# Reading a minibinder's interface, one side chain at a time

We start with a minibinder of 64 residues whose three helices all reach the target, a bacterial MIP18 family-like domain-containing protein. The binder gathers around one target helix and extends to the loops nearby.

The target sequence is: MKNLPDEKDIIEILKSVKDPETSFSVYELGIVKHIDYIPEERKLLIHVDFKKRLPSCAACVTIAWVVQKGILDALAKEFMKYPGIEVVETREAPN

The starting design is: NPRTYTRRELYMILYEFLAAYVREELGREQDDLSHDEEFDTLDEMERRYPAFFDEYMRLVEAAN

Every structure and every effect on binding described here is computed, not measured.

The target helix presents V61, T62, W65, V66 and K69. From the binder's first helix, Y11, L14 and Y15 surround target T62, while R7 reaches the loop at target P20. From the second, F39, L42, D43 and E46 line up along target W65. The third adds F53 against W65, and Y56, M57 and V60 against V66. Each trial makes one replacement in the working design, our best binder so far.

## 1. Y11→F

We begin with Y11→F, which is predicted to be severely damaging. In the binder's first helix, Y11 hydrogen-bonds to target E21, makes a backbone hydrogen bond with T62, and rests against I63 and V66. Phenylalanine keeps the ring without the hydroxyl, and the model can no longer place the binder reliably. This suggests that the bond to E21 matters.

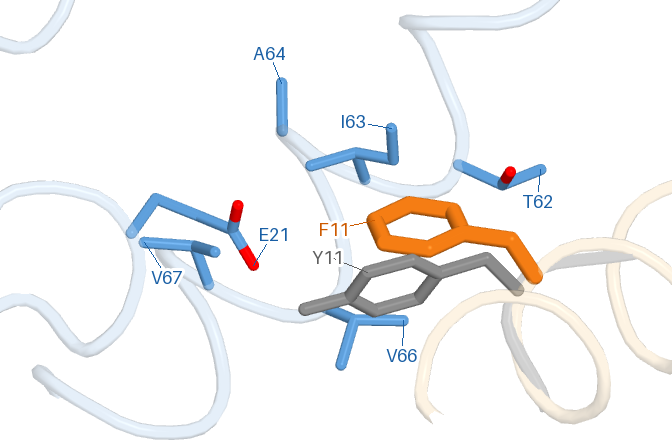
Y11→F on the earlier pose, with the old side chain gray, the new one orange, and target residues including E21, I63 and V66 blue. These views use one predicted model apiece and draw its polar contacts as dashes; a bond that most other predictions lack is treated as absent in the text.

## 2. R7→I

With R7→I, predicted affinity decreases sharply. Binder R7 lies against P20 in a target loop, whereas the isoleucine variant has no dependable bound position. A short, branched side chain may lack arginine's reach, and it also removes a positive charge near target E21.

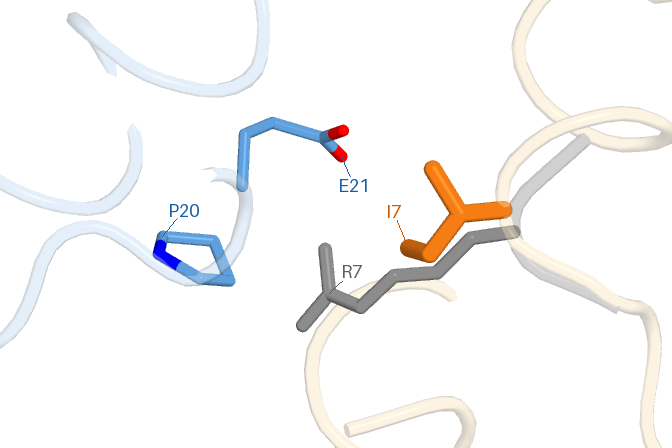
R7→I on the earlier pose, beside target P20 and E21.

## 3. L14→T

Next comes L14→T, and the modelled interaction gets much weaker. This first-helix leucine fits against target T62 and W65. Threonine is shorter and more polar, so it probably covers that surface poorly, although the variant's placement is too uncertain to show its contacts.

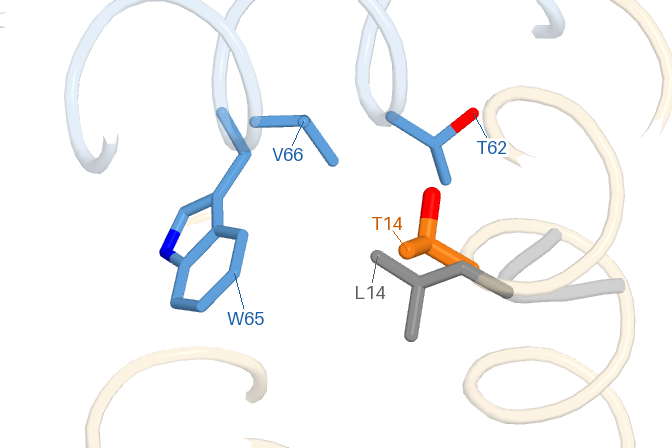
L14→T on the earlier pose, facing target T62, W65 and V66.

## 4. F39→E

In the second helix, F39→E makes the design far less likely to bind, by the model. The phenylalanine ring lies across target V61, A64, W65 and Q68. With glutamate, no convincing complex emerges, plausibly because burying a charge against this largely nonpolar patch is costly.

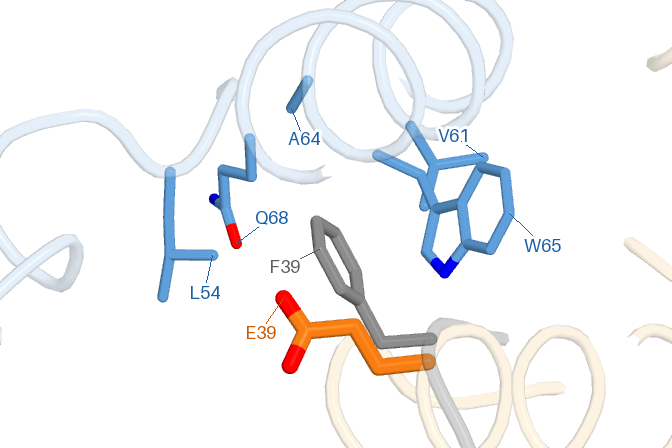
F39→E on the earlier pose, among target V61, A64, W65 and Q68.

## 5. L42→N

The replacement L42→N is predicted to weaken binding greatly. Binder L42 offers a hydrocarbon surface to the ring of target W65. Asparagine is of broadly similar size, but its amide prefers water or hydrogen-bond partners, which may be why the binder's position becomes uncertain.

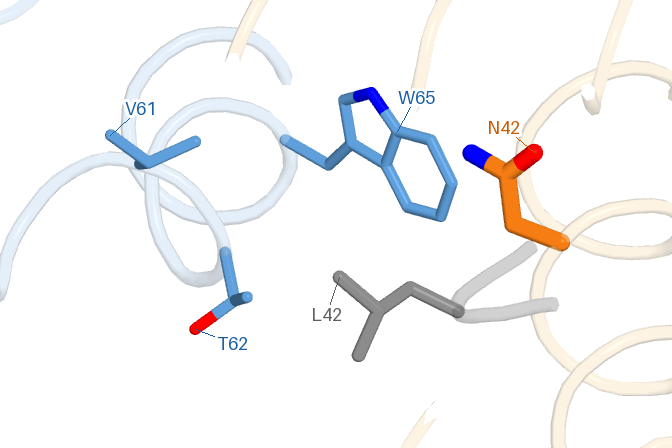
L42→N near target V61, T62 and W65.

## 6. Y15→W

Back in the first helix, Y15→W brings a large decrease in predicted affinity. The tyrosine sits against target A59 and T62. Tryptophan is also aromatic, yet the model finds no trustworthy arrangement for this variant. Perhaps the site depends on tyrosine's particular shape.

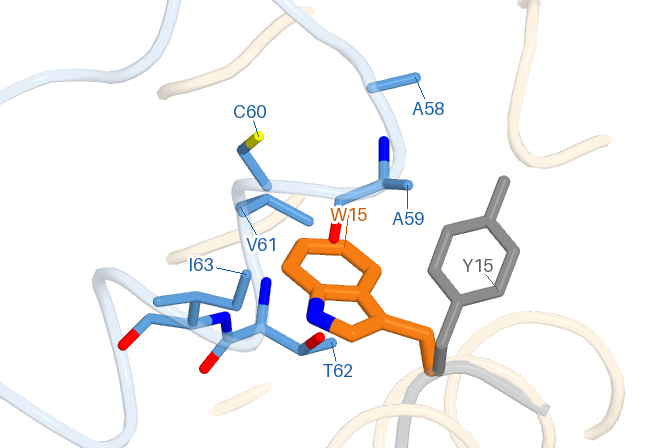
Y15→W on the earlier pose, next to target A58, A59 and T62.

## 7. Y11→W

With Y11→W, the modelled interaction gets far weaker. Binder Y11 combines a hydrogen bond to target E21 with nonpolar contact at I63 and V66. Tryptophan can donate a hydrogen bond too, but from a different place on a larger ring. There is no reliable complex to inspect, so a geometric mismatch is only an inference.

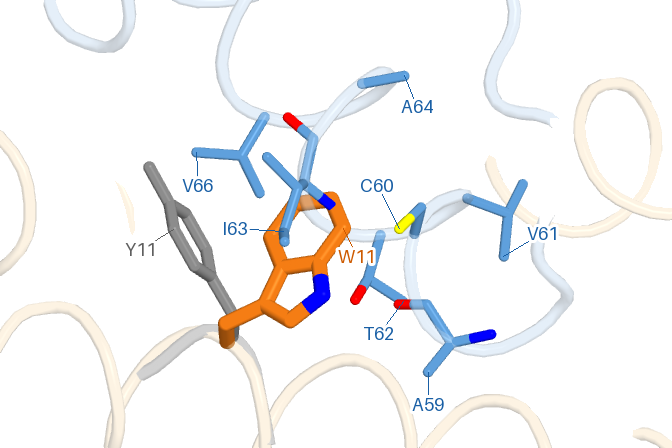
Y11→W on the earlier pose, with target T62, I63 and V66.

## 8. H35→A

The replacement H35→A is predicted to be advantageous. In the binder's second helix, histidine hydrogen-bonds to the backbone of target P55; alanine gives that up and nestles against L54. Elsewhere, binder D40 gains a salt bridge to target K51, while binder E38 loses contact with target V61. The smaller side chain may let the helix settle better against this loop. A35 joins the working design.

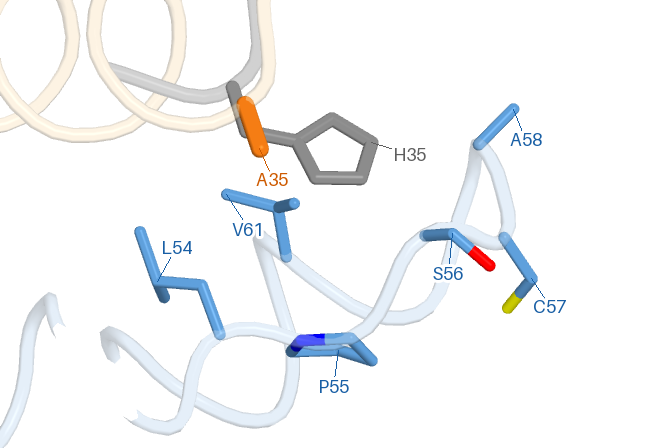
H35→A beside target L54, P55 and their neighbours.

## 9. Y15→L

On this new background, Y15→L is predicted to be very damaging. Binder Y15 now covers target A58 as well as A59 and T62, and the leucine variant cannot be placed with confidence. Since neither leucine nor tryptophan substitutes, hydrophobicity alone seems insufficient here.

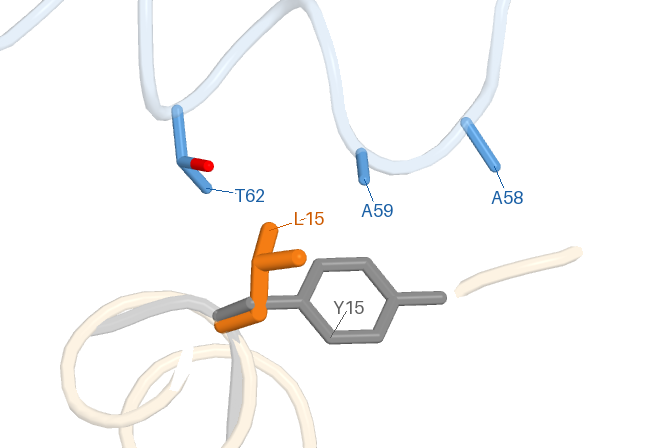
Y15→L on the earlier pose, facing target A58, A59 and T62.

## 10. D36→N

With D36→N, predicted affinity increases. This second-helix aspartate only grazes target K51 and L54, whereas asparagine rests against K51. Farther away, binder E61 gains a salt bridge to target K77. Removing a negative charge beside a lysine is not an obvious benefit, so the contacts explain this only partly. We carry N36 forward with A35.

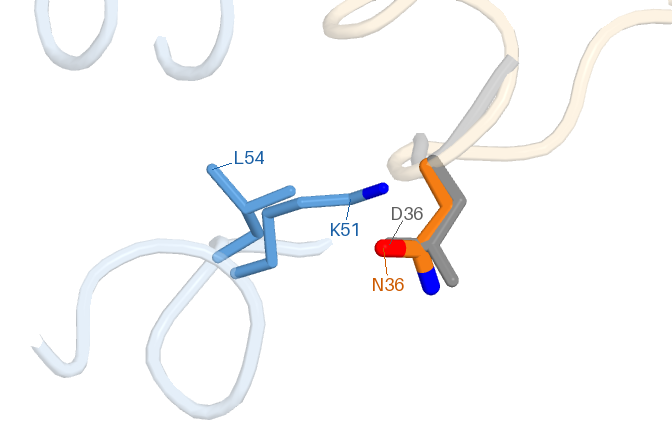
D36→N next to target K51 and L54.

## 11. D43→R

The charge reversal D43→R is predicted to weaken binding. Binder D43 hydrogen-bonds to target W65, and arginine trades that for a salt bridge to target E92. Binder E46 gains packing against target K69, but the first helix pays: R7 loses its contact with target P20 and a salt bridge to E21, and Y11 stops leaning on E21. The new pairing apparently does not cover these losses, and D43 stays.

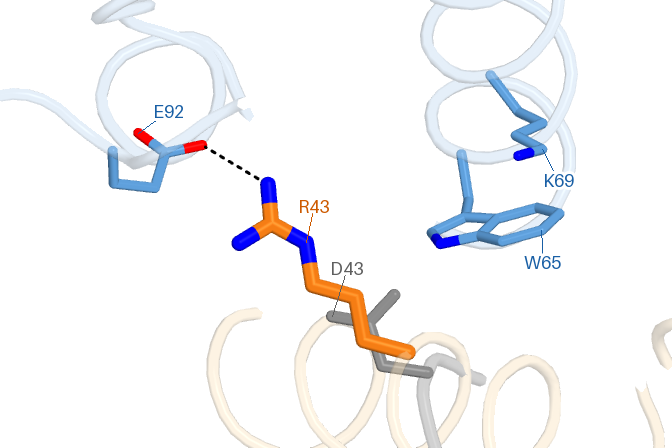
D43→R with target W65, K69 and E92.

## 12. L42→S

After L42→S, the design is much less likely to bind, by the model. Binder L42 lies against target W65, and the serine variant finds no well-defined position. As with asparagine, the likely problem is a polar group where the tryptophan ring needs nonpolar cover.

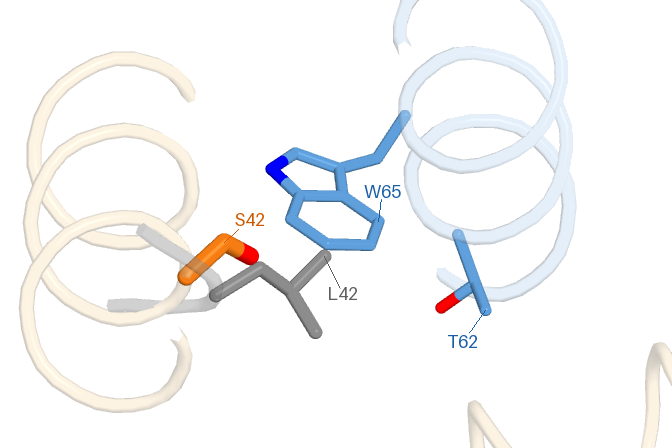
L42→S on the earlier pose, near target T62 and W65.

## 13. Q30→V

In a binder loop, Q30→V is predicted to strengthen binding. Both glutamine and valine merely brush target A58, so local contacts do not explain the gain. Binder E38, however, regains contact with target V61 and forms hydrogen bonds to the backbone and side chain of T62, while binder F39 lets go of V61. The effect may be indirect, through the seating of the second helix. The working design now carries V30, A35 and N36.

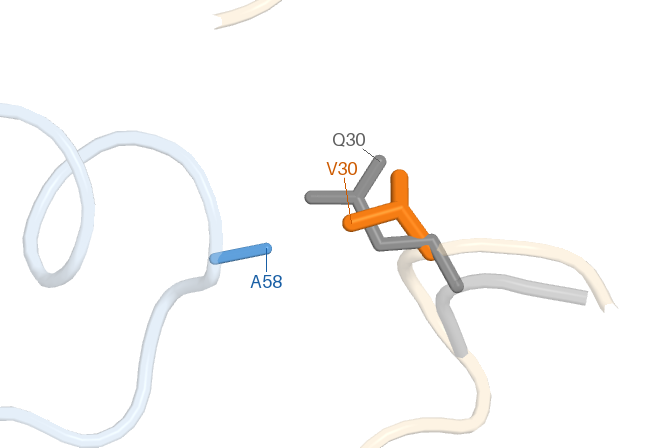
Q30→V beside target A58.

## 14. F39→I

The replacement F39→I is predicted to be tolerated, leaving binding about the same. Binder F39 now meets target K51, L54, W65 and Q68. Isoleucine keeps L54 and W65, drops K51 and Q68, and picks up V61. A substantial nonpolar side chain therefore seems sufficient, even without a ring. With no clear gain, the working design keeps F39.

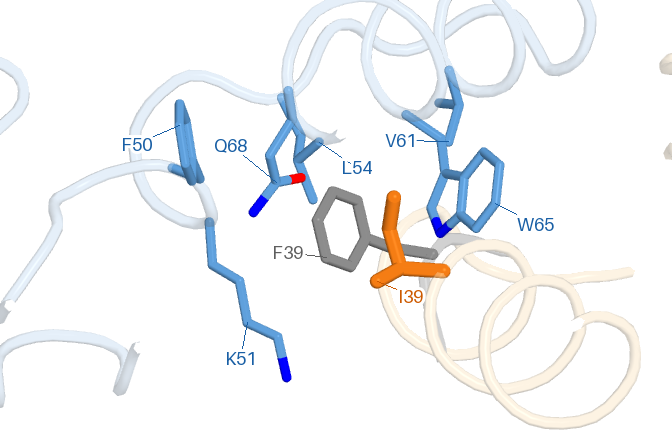
F39→I among target K51, L54, V61, W65 and Q68.

## 15. L42→F

With L42→F, predicted affinity decreases steeply. The binder's leucine contacts target W65, and although phenylalanine is also nonpolar, the model loses confidence in the complex. The rigid ring may be too bulky. Taken with asparagine and serine, this suggests that both shape and hydrophobicity matter here.

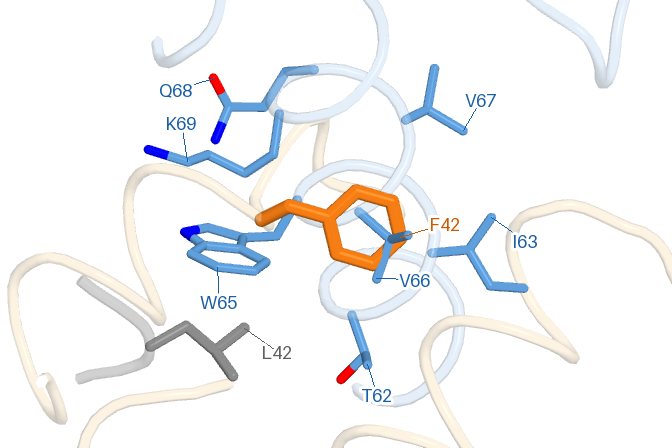
L42→F on the earlier pose, facing target T62, W65 and K69.

## 16. Y11→F

We return to Y11→F, now in the updated working design, and it is again predicted to be severely damaging. Binder Y11 hydrogen-bonds to target E21 and lies against E21, I63 and V66. Without its hydroxyl, the bound arrangement becomes uncertain. The gains elsewhere do not appear to make this bond dispensable.

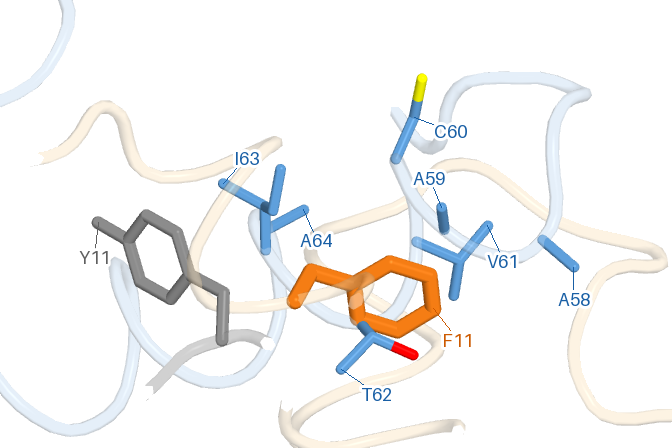
Y11→F on the earlier pose, near target A59, T62 and I63.

## 17. F39→T

With F39→T, the modelled interaction gets much weaker. Phenylalanine spans target K51, L54, W65 and Q68, while the threonine variant yields no credible placement. Threonine branches like the tolerated isoleucine but is smaller and carries a hydroxyl, so the loss of nonpolar surface is a likely cause.

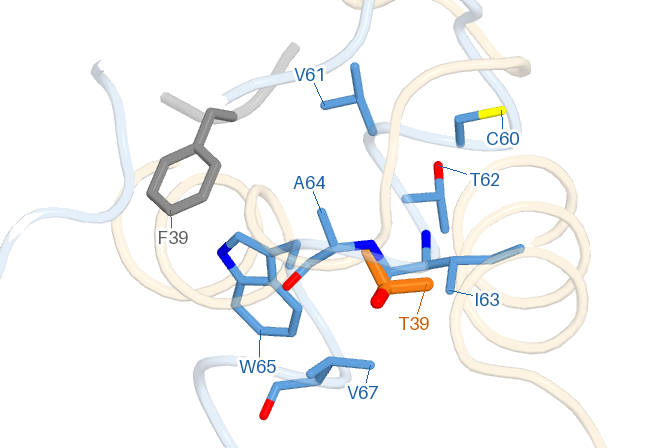
F39→T on the earlier pose, with target V61, A64 and W65.

## 18. Y56→D

In the third helix, Y56→D makes the design less likely to bind, by the model. Tyrosine rests on target V66, whereas aspartate keeps no consistent contact with the target. Binder D43 gains a salt bridge to target K69, but binder R7, Y11 and M57 lose their packing against target P20, E21 and K69, respectively. Uncovering V66 may loosen the wider interface, and Y56 stays.

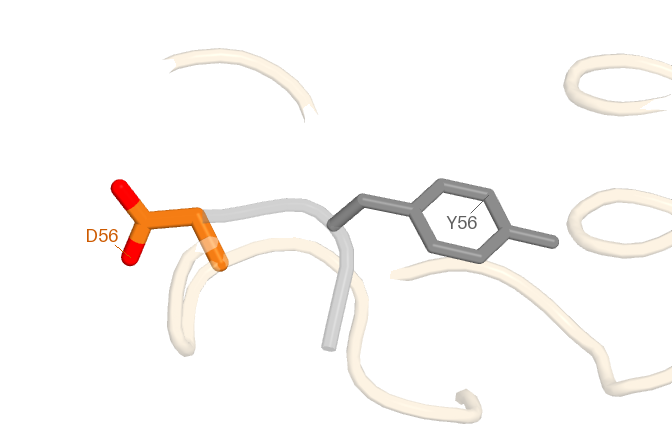
Y56→D with the old binder laid onto the new pose and no target residue close enough to draw.

## The resulting design and what the target asks for

The best design overall comes from trial 13 and combines Q30→V, H35→A and D36→N. By the model, it is far more likely to bind than the starting design, and its interface is predicted with confidence.

Its sequence is: NPRTYTRRELYMILYEFLAAYVREELGREVDDLSANEEFDTLDEMERRYPAFFDEYMRLVEAAN

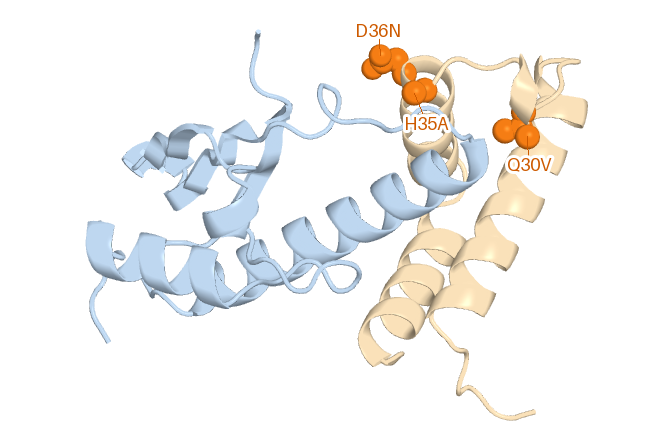
The whole final complex, with the target pale blue, the binder pale orange, and side chains that differ from the start as orange spheres.

The predictions favor a binder that covers target T62, W65 and V66 with well-fitted nonpolar side chains. On the binder, that means leucine at 14 and 42, phenylalanine or isoleucine at 39, and tyrosine at 15 and 56, supported by F53, M57 and V60. Toward the target's P20 and E21 loop, they favor arginine at 7 and tyrosine, with its hydroxyl, at 11.

Polar contacts frame this core: binder E38 with target T62, D43 with target W65, D40 with target K51, and E46 with target K69. At the edge, the predictions prefer a small alanine at binder position 35, along with valine at 30 and asparagine at 36. Those last two may act indirectly, since neither holds a steady contact in the final complex.

The predictions argue against polar or charged replacements at binder positions 14, 39, 42 and 56, and against reversing the charge at 43. They also warn against assuming that similar side chains are interchangeable: avoid phenylalanine at 11 or 42, tryptophan at 11 or 15, and leucine at 15.